The target is acireductone dioxygenase (Fe(2+)-requiring) from Amphibalanus amphitrite.

Target sequence: MIKSFFEEHLHSDEEIRLILEGSGYFDVRDTDDRWVRVLVERGDLLVLPAGSYHRFTCCSKNYIKACRLFCGEPVWKPYPRGEESDKMTARAEYLKQMTAAA

Starting nanobody, numbered sequentially along its chain: QVQLVESGGGSVQAGGSLRLSCAASGSTFIFNEMGWYRQAPGKQRELVAAITSDGSTKYADFVKGRFTISRDNAKNTVYLQMNSLKPEDTAVYYCKAVEYEEGPFLIESQYWGQGTQVTVSS

The predicted pose of the binder on its target:
């Protein structure tokens, strides 16, 4: 079952989204676990690193259309934020990358 | 031109009930998912309830059986029955609808309503 309803989650694989129409907010967690809100609109390409907690919604136009590009399976499995997803290898590797870059 | 129009919001006393409706216009298809979100001043928008076209439902933990989501696919309408309302339920409630198209890529279209105010007085 696809969980697309504005719930914070991560994926174990990288996801790429191309915004085709409309606009929206892409929220990601920074290194201090604070939300950073990025406005995205037609023509923007989003790269969603594996293990990064994020959420996605539309904004003032109340509409967004996106093409989702997969590195593997056509439908990616979202893991809601919680104890299970916090323990995933993809999450640990993402945090290691983020602290090394700092 | 798909538009989602919410109705049924308003002011009630704690313990009261409201029924929200959200009708989709300009659509000839049945949405894969429909649902309700809410946002209180100074807070982030959060899921309240969601329902798939085949009737599967999801509720946020804070609902605790007080709210019931349902949908009428023939009318492209989703409902939220809210009972035992509390002051902390005060928020703008937004309707969301999602359509997926599968092909060489997955196409996701999200639509949102303008929101309807729900105010619960103590």
């Amino acid at each position: 079952m696809i969980k697309s309803f504005f719930e914070e989650h991560l994926h174990s694989d990288e996801e790429i989204r191309l915004i085709l129409e409309g606009s929206g907010y892409f929220d990601v967690r920074d290194t201090d676990d604070r939300w950073v809100r990025v406005l995205v609109e037609r023509g923007d390409l989003l790269v969603l690193p594996a293990g990064s907690y994020h959420r996605f919604t539309c904004c003032s136009k109340n509409y967004i259309k996106a093409c989702r590009l997969f590195c593997g399976e056509p439908v990616w499995k979202p893991y809601p934020r919680g104890e299970e997803s916090d323990k995933m290898t993809a999450r640990a590797e993402y945090l290691k990358q983020m602290t090394a870059a700092a | 031109q798909v538009q989602l129009v919410e109705s049924g919001g308003g002011s009630v006393q704690a313990g009261g009930s409201l029924r929200l409706s959200c009708a989709a216009s300009g659509s000839t298809f049945i949405f894969n998912e429909m649902g309700w979100y809410r946002q209180a001043p100074g807070k982030q928008r959060e899921l309240v309830a969601a329902i798939t076209s085949d009737g599967s439902t999801k509720y946020a933990d804070f609902v605790k059986g007080r709210f019931t989501i349902s949908r009428d696919n023939a009318k492209n309408t989703v409902y939220l029955q809210m009972n035992s309302l509390k002051p902390e339920d005060t928020a703008v409630y937004y309707c969301k609808a999602v359509e997926y198209e599968e092909g060489p890529f997955l196409i996701e279209s999200q639509y949102w309503g303008q929101g309807t105010q729900v105010t619960v007085s103590s």

Every structure and every change in binding described here is a computer prediction, and none has been measured.

## Positions 33 and 105

In the nanobody, Glu33 in CDR1 rests against target Phe5, and Phe105 in CDR3 against target Cys67 and Leu69. What happens with the swaps E33I and F105I?

The pair is predicted to be neutral, so the starting design remains the baseline. The variant's placement is uncertain, though isoleucine may offer a passable nonpolar surface at both sites.

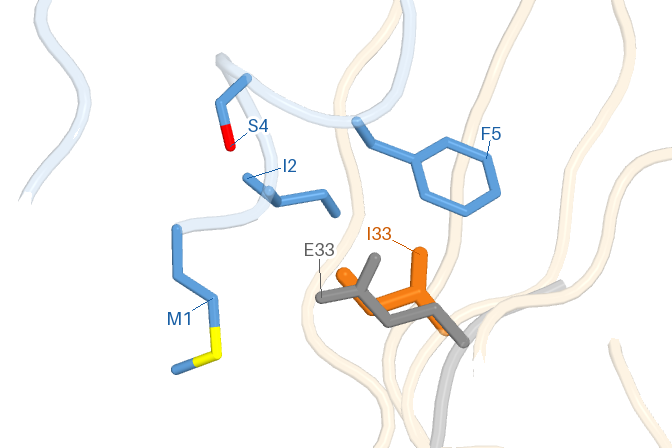
E33I near target Ile2, Ser4 and Phe5, with the old side chain gray, the new one orange and target residues blue. Dashes in these pictures mark polar contacts in a single prediction; the text follows the consensus of the predictions, so the two can differ.

## Positions 33, 106, 110 and 111

Binder Leu106 and Gln110 pack and form backbone hydrogen bonds with target Arg68 and Ile64, respectively, while binder Tyr111 lies on target Tyr63. How do L106W, Q110R and Y111P fare alongside E33K, beside target Phe5?

Predicted binding is weaker, and the baseline stays. No reliable pose emerges, but proline could disturb the pairing between CDR3 and the target's strand.

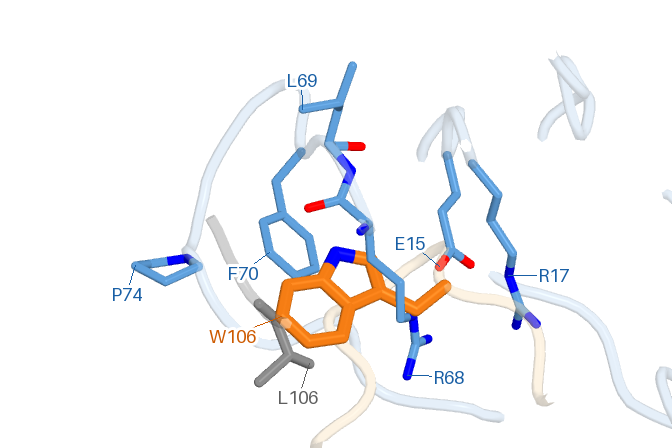
L106W overlaid on the baseline pose, near target Arg68, Leu69 and Phe70.

## Positions 33, 52, 104 and 110

Binder Thr52 in CDR2 touches target Met1, and Pro104 in CDR3 has no lasting partner. What if T52S and P104G join E33D and Q110N, shortening the side chains on target Phe5 and Ile64?

These swaps are expected to reduce affinity and are dropped. The structure is uncertain; shorter side chains may pack less well, and glycine may loosen the loop.

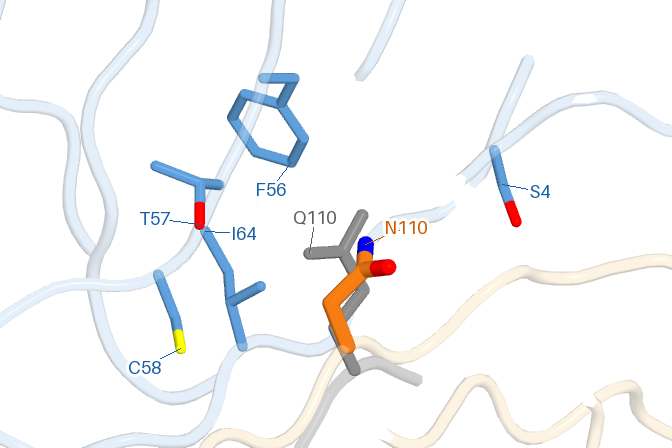
Q110N overlaid on the baseline pose, near target Phe56 and Ile64.

## Position 110

Binder Gln110 lies against target Ile64. What does Q110E do alone, adding a charge with little change in shape?

It is predicted to be deleterious and is not kept. Without a dependable pose the reason is an inference: a carboxylate is costly to strip of water beside a nonpolar side chain.

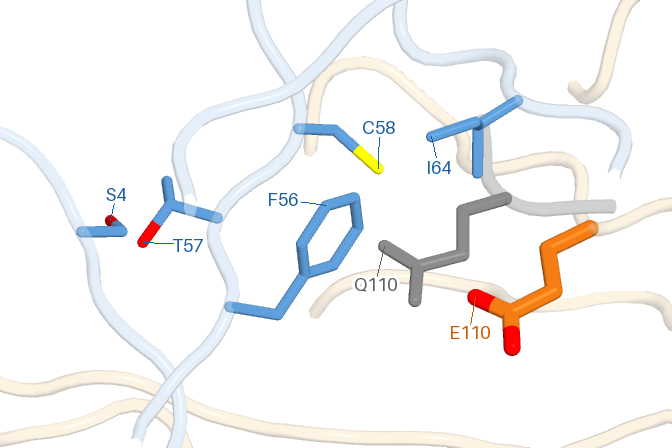
Q110E near target Phe56, Cys58 and Ile64.

## Positions 100 and 111

In CDR3, Tyr100 packs against target Ile2 and hydrogen bonds to target Ser4, while Tyr111 meets target Tyr63. What follows from Y100R with Y111I?

The combination is computed to be unfavorable, leaving the baseline in place. Its contacts are unresolved, and losing either flat ring could be responsible.

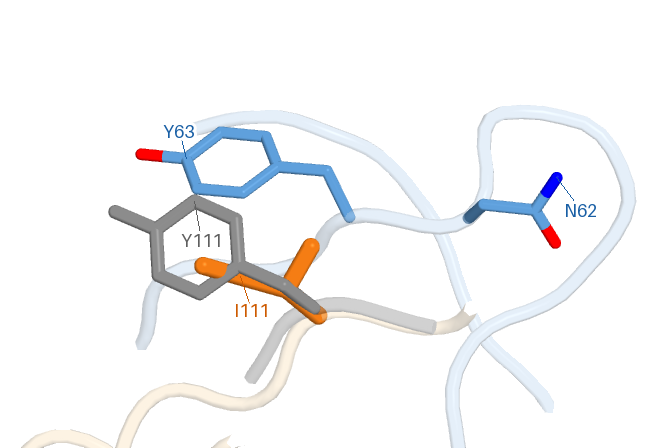
Y111I overlaid on the baseline pose, near target Asn62 and Tyr63.

## Positions 105 and 106

Binder Phe105 covers target Cys67 and Leu69, and binder Leu106 sits against target Arg68. Both stay hydrophobic in F105M and L106I, so what should we expect?

The variant is predicted to impair binding and is set aside. It cannot be placed with confidence, so contacts offer no explanation.

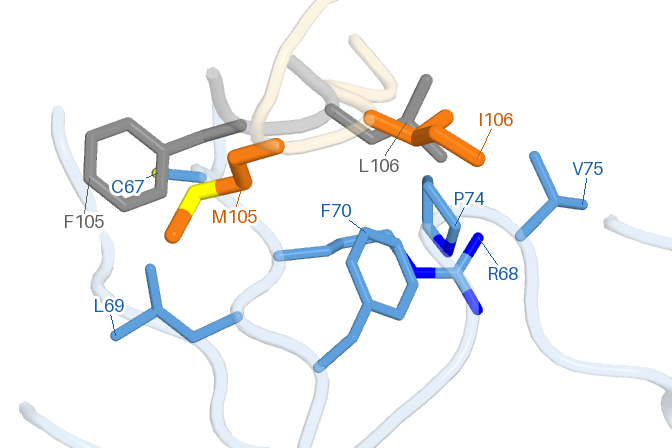
F105M and L106I overlaid on the baseline pose, near target Cys67, Arg68 and Leu69.

## Position 101

Glu101 in CDR3 only grazes target Lys65. How does E101F, an aromatic ring in place of an acid, change things?

This swap is expected to reduce affinity, and Glu101 stays. The pose is doubtful, but the acid may help through attraction to the lysine or by shaping the loop.

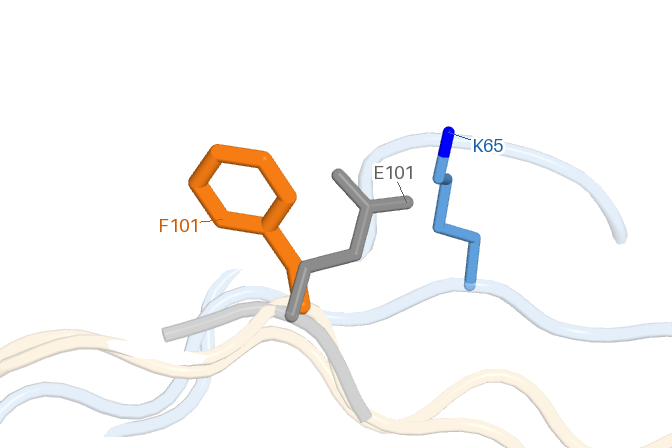
E101F overlaid on the baseline pose, near target Lys65.

## Positions 56, 98, 109 and 111

Binder Ser56 has no regular partner, Val98 brushes target Ser4 and Phe5, and Ser109 skims target Tyr63 through Lys65. What comes of S56Y, V98T and S109D, with Y111V opposite target Tyr63?

Predicted binding is weaker, so none is retained. No trustworthy structure separates their effects, though Y111V removes the only substantial contact among them.

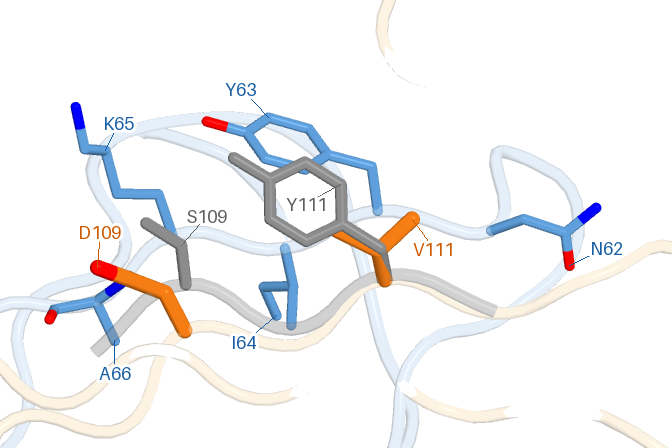
S109D and Y111V overlaid on the baseline pose, near target Tyr63, Ile64 and Lys65.

## Positions 58 and 107

Lys58 in CDR2 makes no consistent contact, whereas Ile107 in CDR3 packs against target Lys65 and Cys67. What is the effect of K58I with I107P?

Together they are predicted to be deleterious, and the baseline holds. The pose is unsettled, but proline could distort the backbone between two binder residues that hydrogen bond to the target's strand.

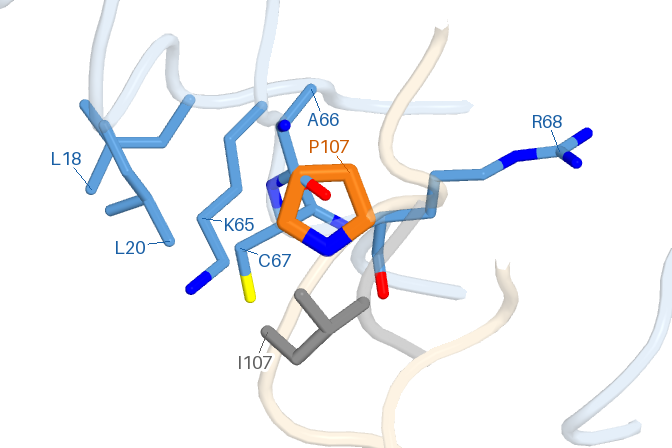
I107P overlaid on the baseline pose, near target Leu20, Lys65 and Cys67.

## Positions 34 and 108

Binder Met34 hardly reaches target Phe5. Binder Glu108 pairs its backbone with target Ala66, and packs and forms a salt bridge with target Arg68. What about M34W and E108W?

Predicted binding is about unchanged, and neither is adopted. Tryptophan might replace the salt bridge by stacking on the arginine, but the structure is too uncertain to say.

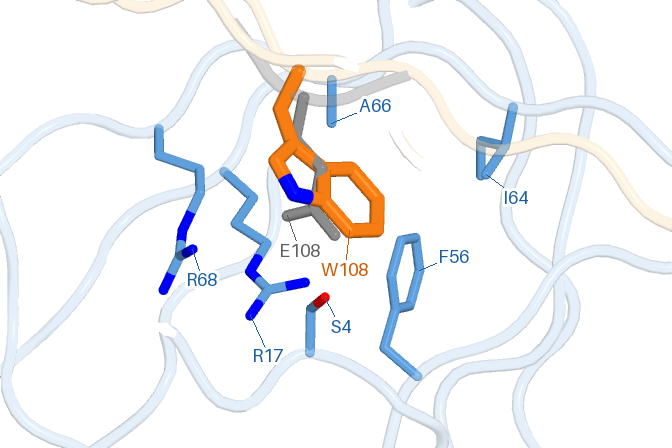
E108W overlaid on the baseline pose, near target Arg17, Ala66 and Arg68.

## Positions 56, 100, 109 and 111

Binder Tyr100 meets target Ile2 and Ser4, and Tyr111 meets target Tyr63; Ser56 and Ser109 make little or no contact. Where do S56A, Y100R, S109Y and Y111E lead?

The set is computed to be unfavorable and is discarded. No clear pose results, but trading two packed rings for charges is a plausible cost.

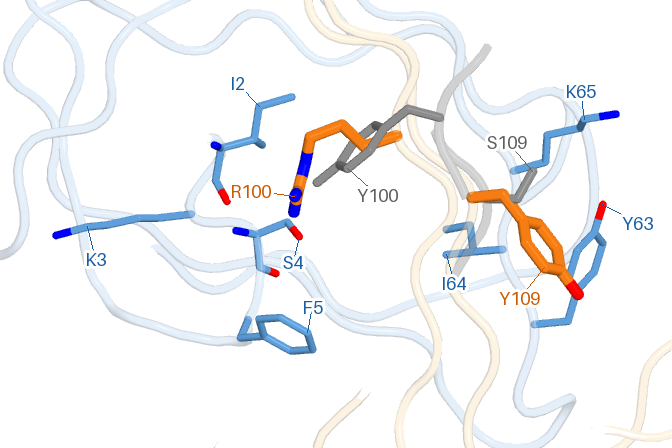
S109Y and Y100R overlaid on the baseline pose, near target Ile2, Ser4, Tyr63 and Lys65.

## Positions 33, 100, 110 and 111

Binder Glu33, Tyr100, Gln110 and Tyr111 lean on target Phe5, Ile2, Ile64 and Tyr63, in that order. How do E33V, Y100G, Q110L and Y111N compare with the baseline?

They are predicted to impair binding and go no further. With the placement in doubt and both tyrosines gone, we learn little about leucine at 110.

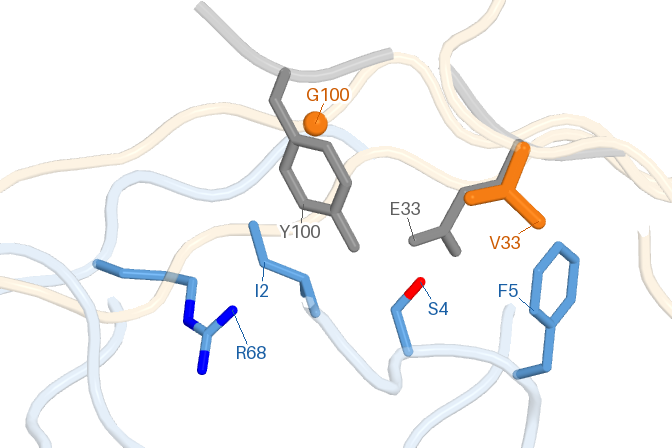
E33V and Y100G overlaid on the baseline pose, near target Ile2, Ser4 and Phe5.

## Positions 56 and 101

Binder Ser56 lacks a stable partner, and binder Glu101 just reaches target Lys65. What do the small swaps S56A and E101D bring?

Predicted binding is weaker, so the baseline stands. The pose is unreliable, but this result and E101F together suggest that glutamate's reach may matter as well as its charge.

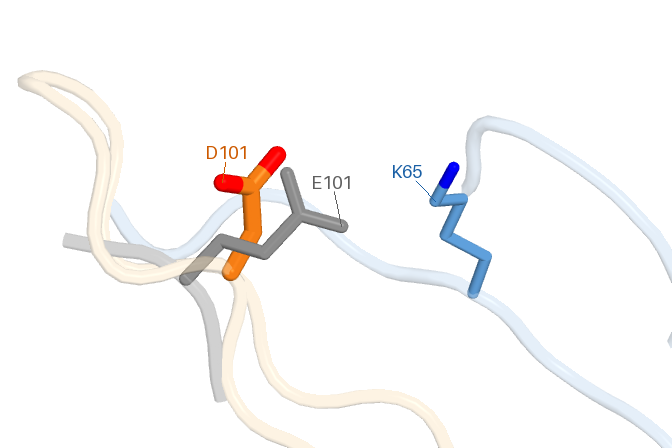
E101D overlaid on the baseline pose, near target Lys65.

## Position 96

At the base of CDR3, Lys96 hydrogen bonds to the backbone of target Ser4 and packs against target Phe5. What happens when K96H puts a compact ring there?

The swap is expected to enhance affinity and becomes the baseline. His96 only brushes target Ser4, and binder Tyr100 loses its hydrogen bond to that serine. However, binder Ala50 now packs against target Ile2, and binder Trp112 against target Phe6. Removing the long, charged lysine probably lets the target's N-terminal segment settle differently.

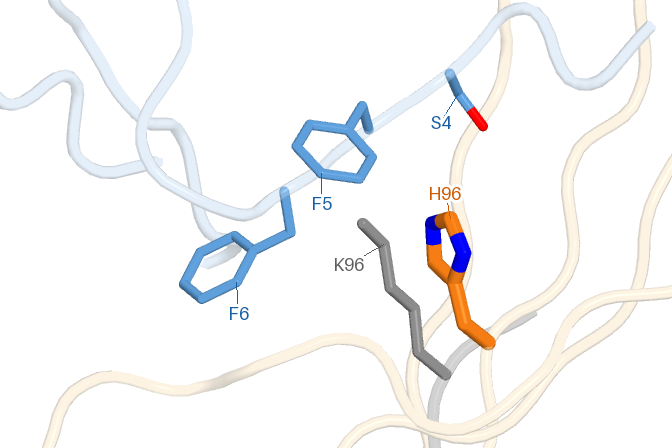
K96H near target Ser4, Phe5 and Phe6.

## Positions 106 and 109

In this baseline, binder Leu106 pairs its backbone with target Arg68 and touches target Trp76, while binder Ser109 still skims target Tyr63 through Lys65. What do L106I and S109W do?

They are predicted to be neutral and are not carried forward. Ile106 keeps the leucine's contacts, Trp109 packs against target Tyr63 and Lys65, and binder Glu33 gains contact with target Lys3. Losses may offset these gains: Glu33 gives up a hydrogen bond to target Ser4, and binder Glu46 and Leu47 lose their packing and hydrogen bond, respectively, with target Glu7.

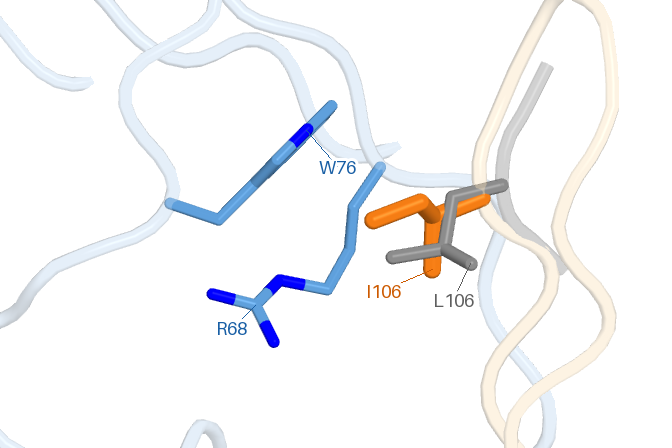
L106I near target Arg68 and Trp76.

## Positions 109 and 110

Binder Ser109 has little contact with the target strand, while Gln110 packs and pairs with target Ile64. What if S109W comes with Q110I?

This pair is predicted to improve binding and joins the baseline. Trp109 again covers target Tyr63 and Lys65. Ile110 keeps the contacts with target Ile64 and also reaches target Phe6. Elsewhere, binder Lys58 meets target Ile2, and binder Glu108 gains a salt bridge to target Arg17. Branched, nonpolar isoleucine plausibly suits both the strand and its hydrophobic neighbors, though neither swap is tested alone.

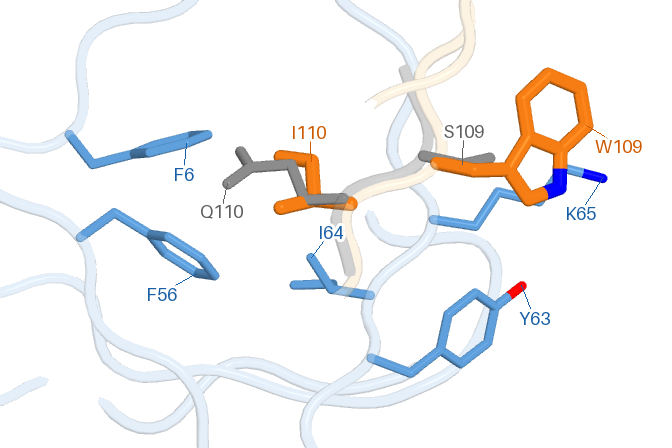
Q110I and S109W near target Phe6, Tyr63, Ile64 and Lys65.

## Positions 102, 106, 109 and 110

Binder Glu102 forms a salt bridge with target Lys3, and Leu106 lies on target Arg68. Binder Trp109 covers target Tyr63 and Lys65, and Ile110 touches target Phe6 and Ile64. How do E102W, L106H, W109Y and I110W fare?

Predicted binding is far weaker, and the baseline is kept. No convincing pose emerges; the salt bridge is necessarily lost, and tryptophan may be too bulky at 110.

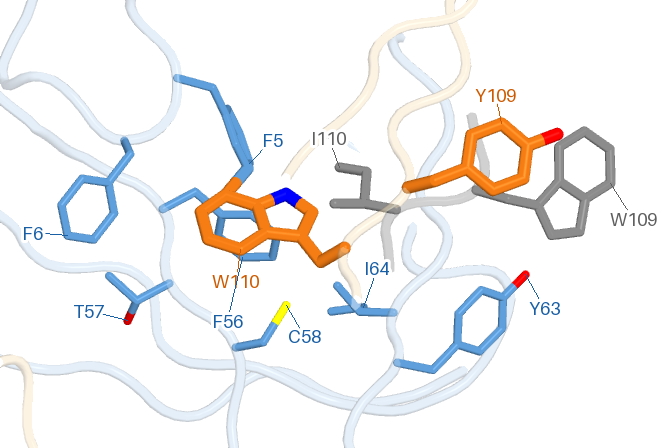
I110W and W109Y near target Phe6, Phe56, Tyr63 and Ile64.

## Positions 106 through 109

Binder Leu106 packs against target Arg68, Ile107 against target Lys65, and Trp109 against target Tyr63 and Lys65. Binder Glu108 forms salt bridges with target Arg17 and Arg68. What follows from L106D, I107S, E108W and W109Y?

The variant is computed to be strongly unfavorable and is dropped. Its structure is uncertain, but it removes two hydrophobic side chains and the acid serving both arginines. E108W belonged to a neutral pair earlier, so it cannot simply take the blame.

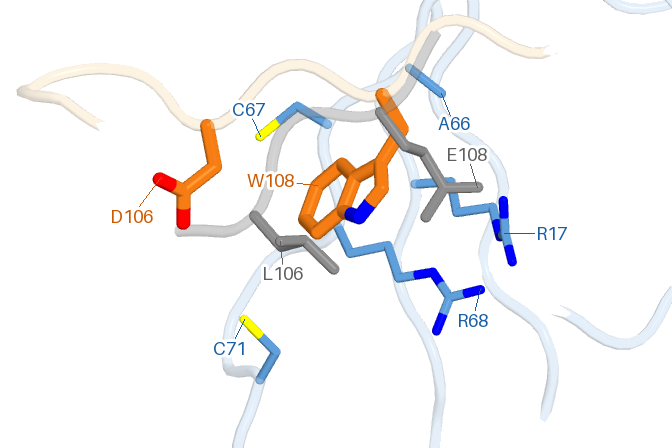
E108W and L106D overlaid on the baseline pose, near target Arg17, Ala66 and Arg68.

## Positions 32, 56, 58 and 106

Binder Asn32 and Ser56 have no persistent contacts, Lys58 rests on target Ile2, and Leu106 packs and pairs with target Arg68. What comes of N32D, S56D, K58L and L106I?

The swaps are predicted to be beneficial and form the new baseline. Asp32 remains without a steady partner, while Asp56 hydrogen bonds to the backbone of target Met1. Leu58 keeps the contact with target Ile2, arguably as a better nonpolar match. Ile106 retains its backbone bond and packs against target Phe70. No swap can claim the gain alone, and L106I has also appeared in neutral and unfavorable variants.

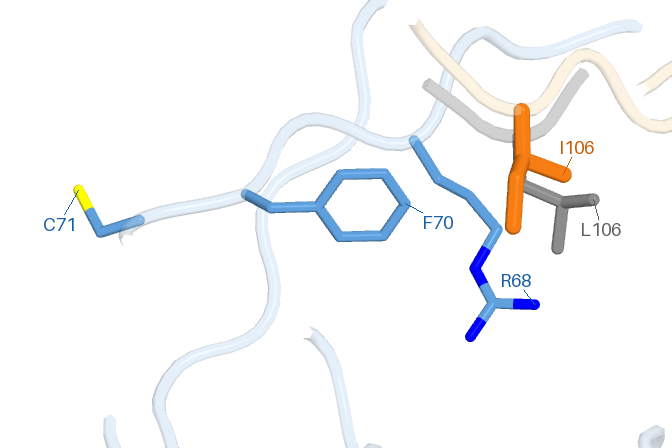
L106I near target Arg68, Phe70 and Cys71.

## What the target asks of a binder

The best design overall carries N32D, S56D, K58L, K96H, L106I, S109W and Q110I. Its predicted binding is far stronger than the starting design's, with moderate confidence in the modelled interface.

Its sequence: QVQLVESGGGSVQAGGSLRLSCAASGSTFIFDEMGWYRQAPGKQRELVAAITSDGDTLYADFVKGRFTISRDNAKNTVYLQMNSLKPEDTAVYYCHAVEYEEGPFIIEWIYWGQGTQVTVSS

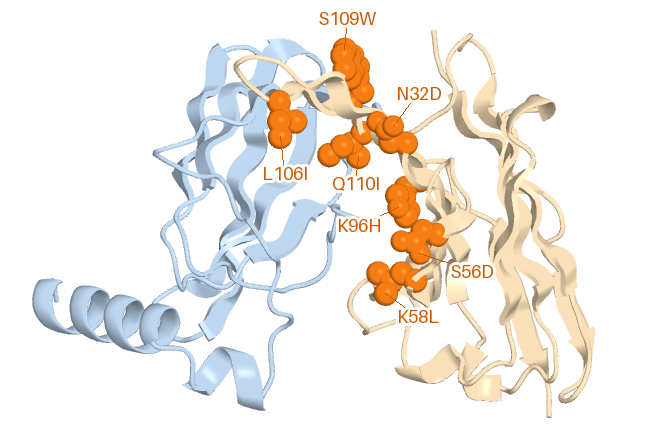
The final complex, with the target pale blue, the binder pale orange and side chains that differ from the start as orange spheres.

The predictions favor a binder that runs alongside the target's strand, with backbone hydrogen bonds from binder positions 106, 108, 110 and 112 to target Arg68, Ala66, Ile64 and Asn62. Along that stretch they favor hydrophobic side chains at 105 through 107, glutamate at 108 near target Arg17, tryptophan at 109 and tyrosine at 111 over target Tyr63, and isoleucine at 110 against target Phe6 and Ile64.

The target's N-terminal segment supplies the other main surface. There the favored binder surrounds target Phe6 with Tyr37, His96, Val98, Ile110 and Trp112, and offers Ala50, Thr52 and Leu58 to target Ile2. Binder Glu33 and Asp56 hydrogen bond to the segment's backbone, while Tyr100 and Glu102 engage target Lys3.

Single swaps argue against lysine at 96, glutamate at 110 and phenylalanine at 101. More tentatively, since the evidence comes from combined swaps, the predictions favor keeping Tyr100 and Tyr111, and avoiding tryptophan at 110 and proline anywhere in the paired strand.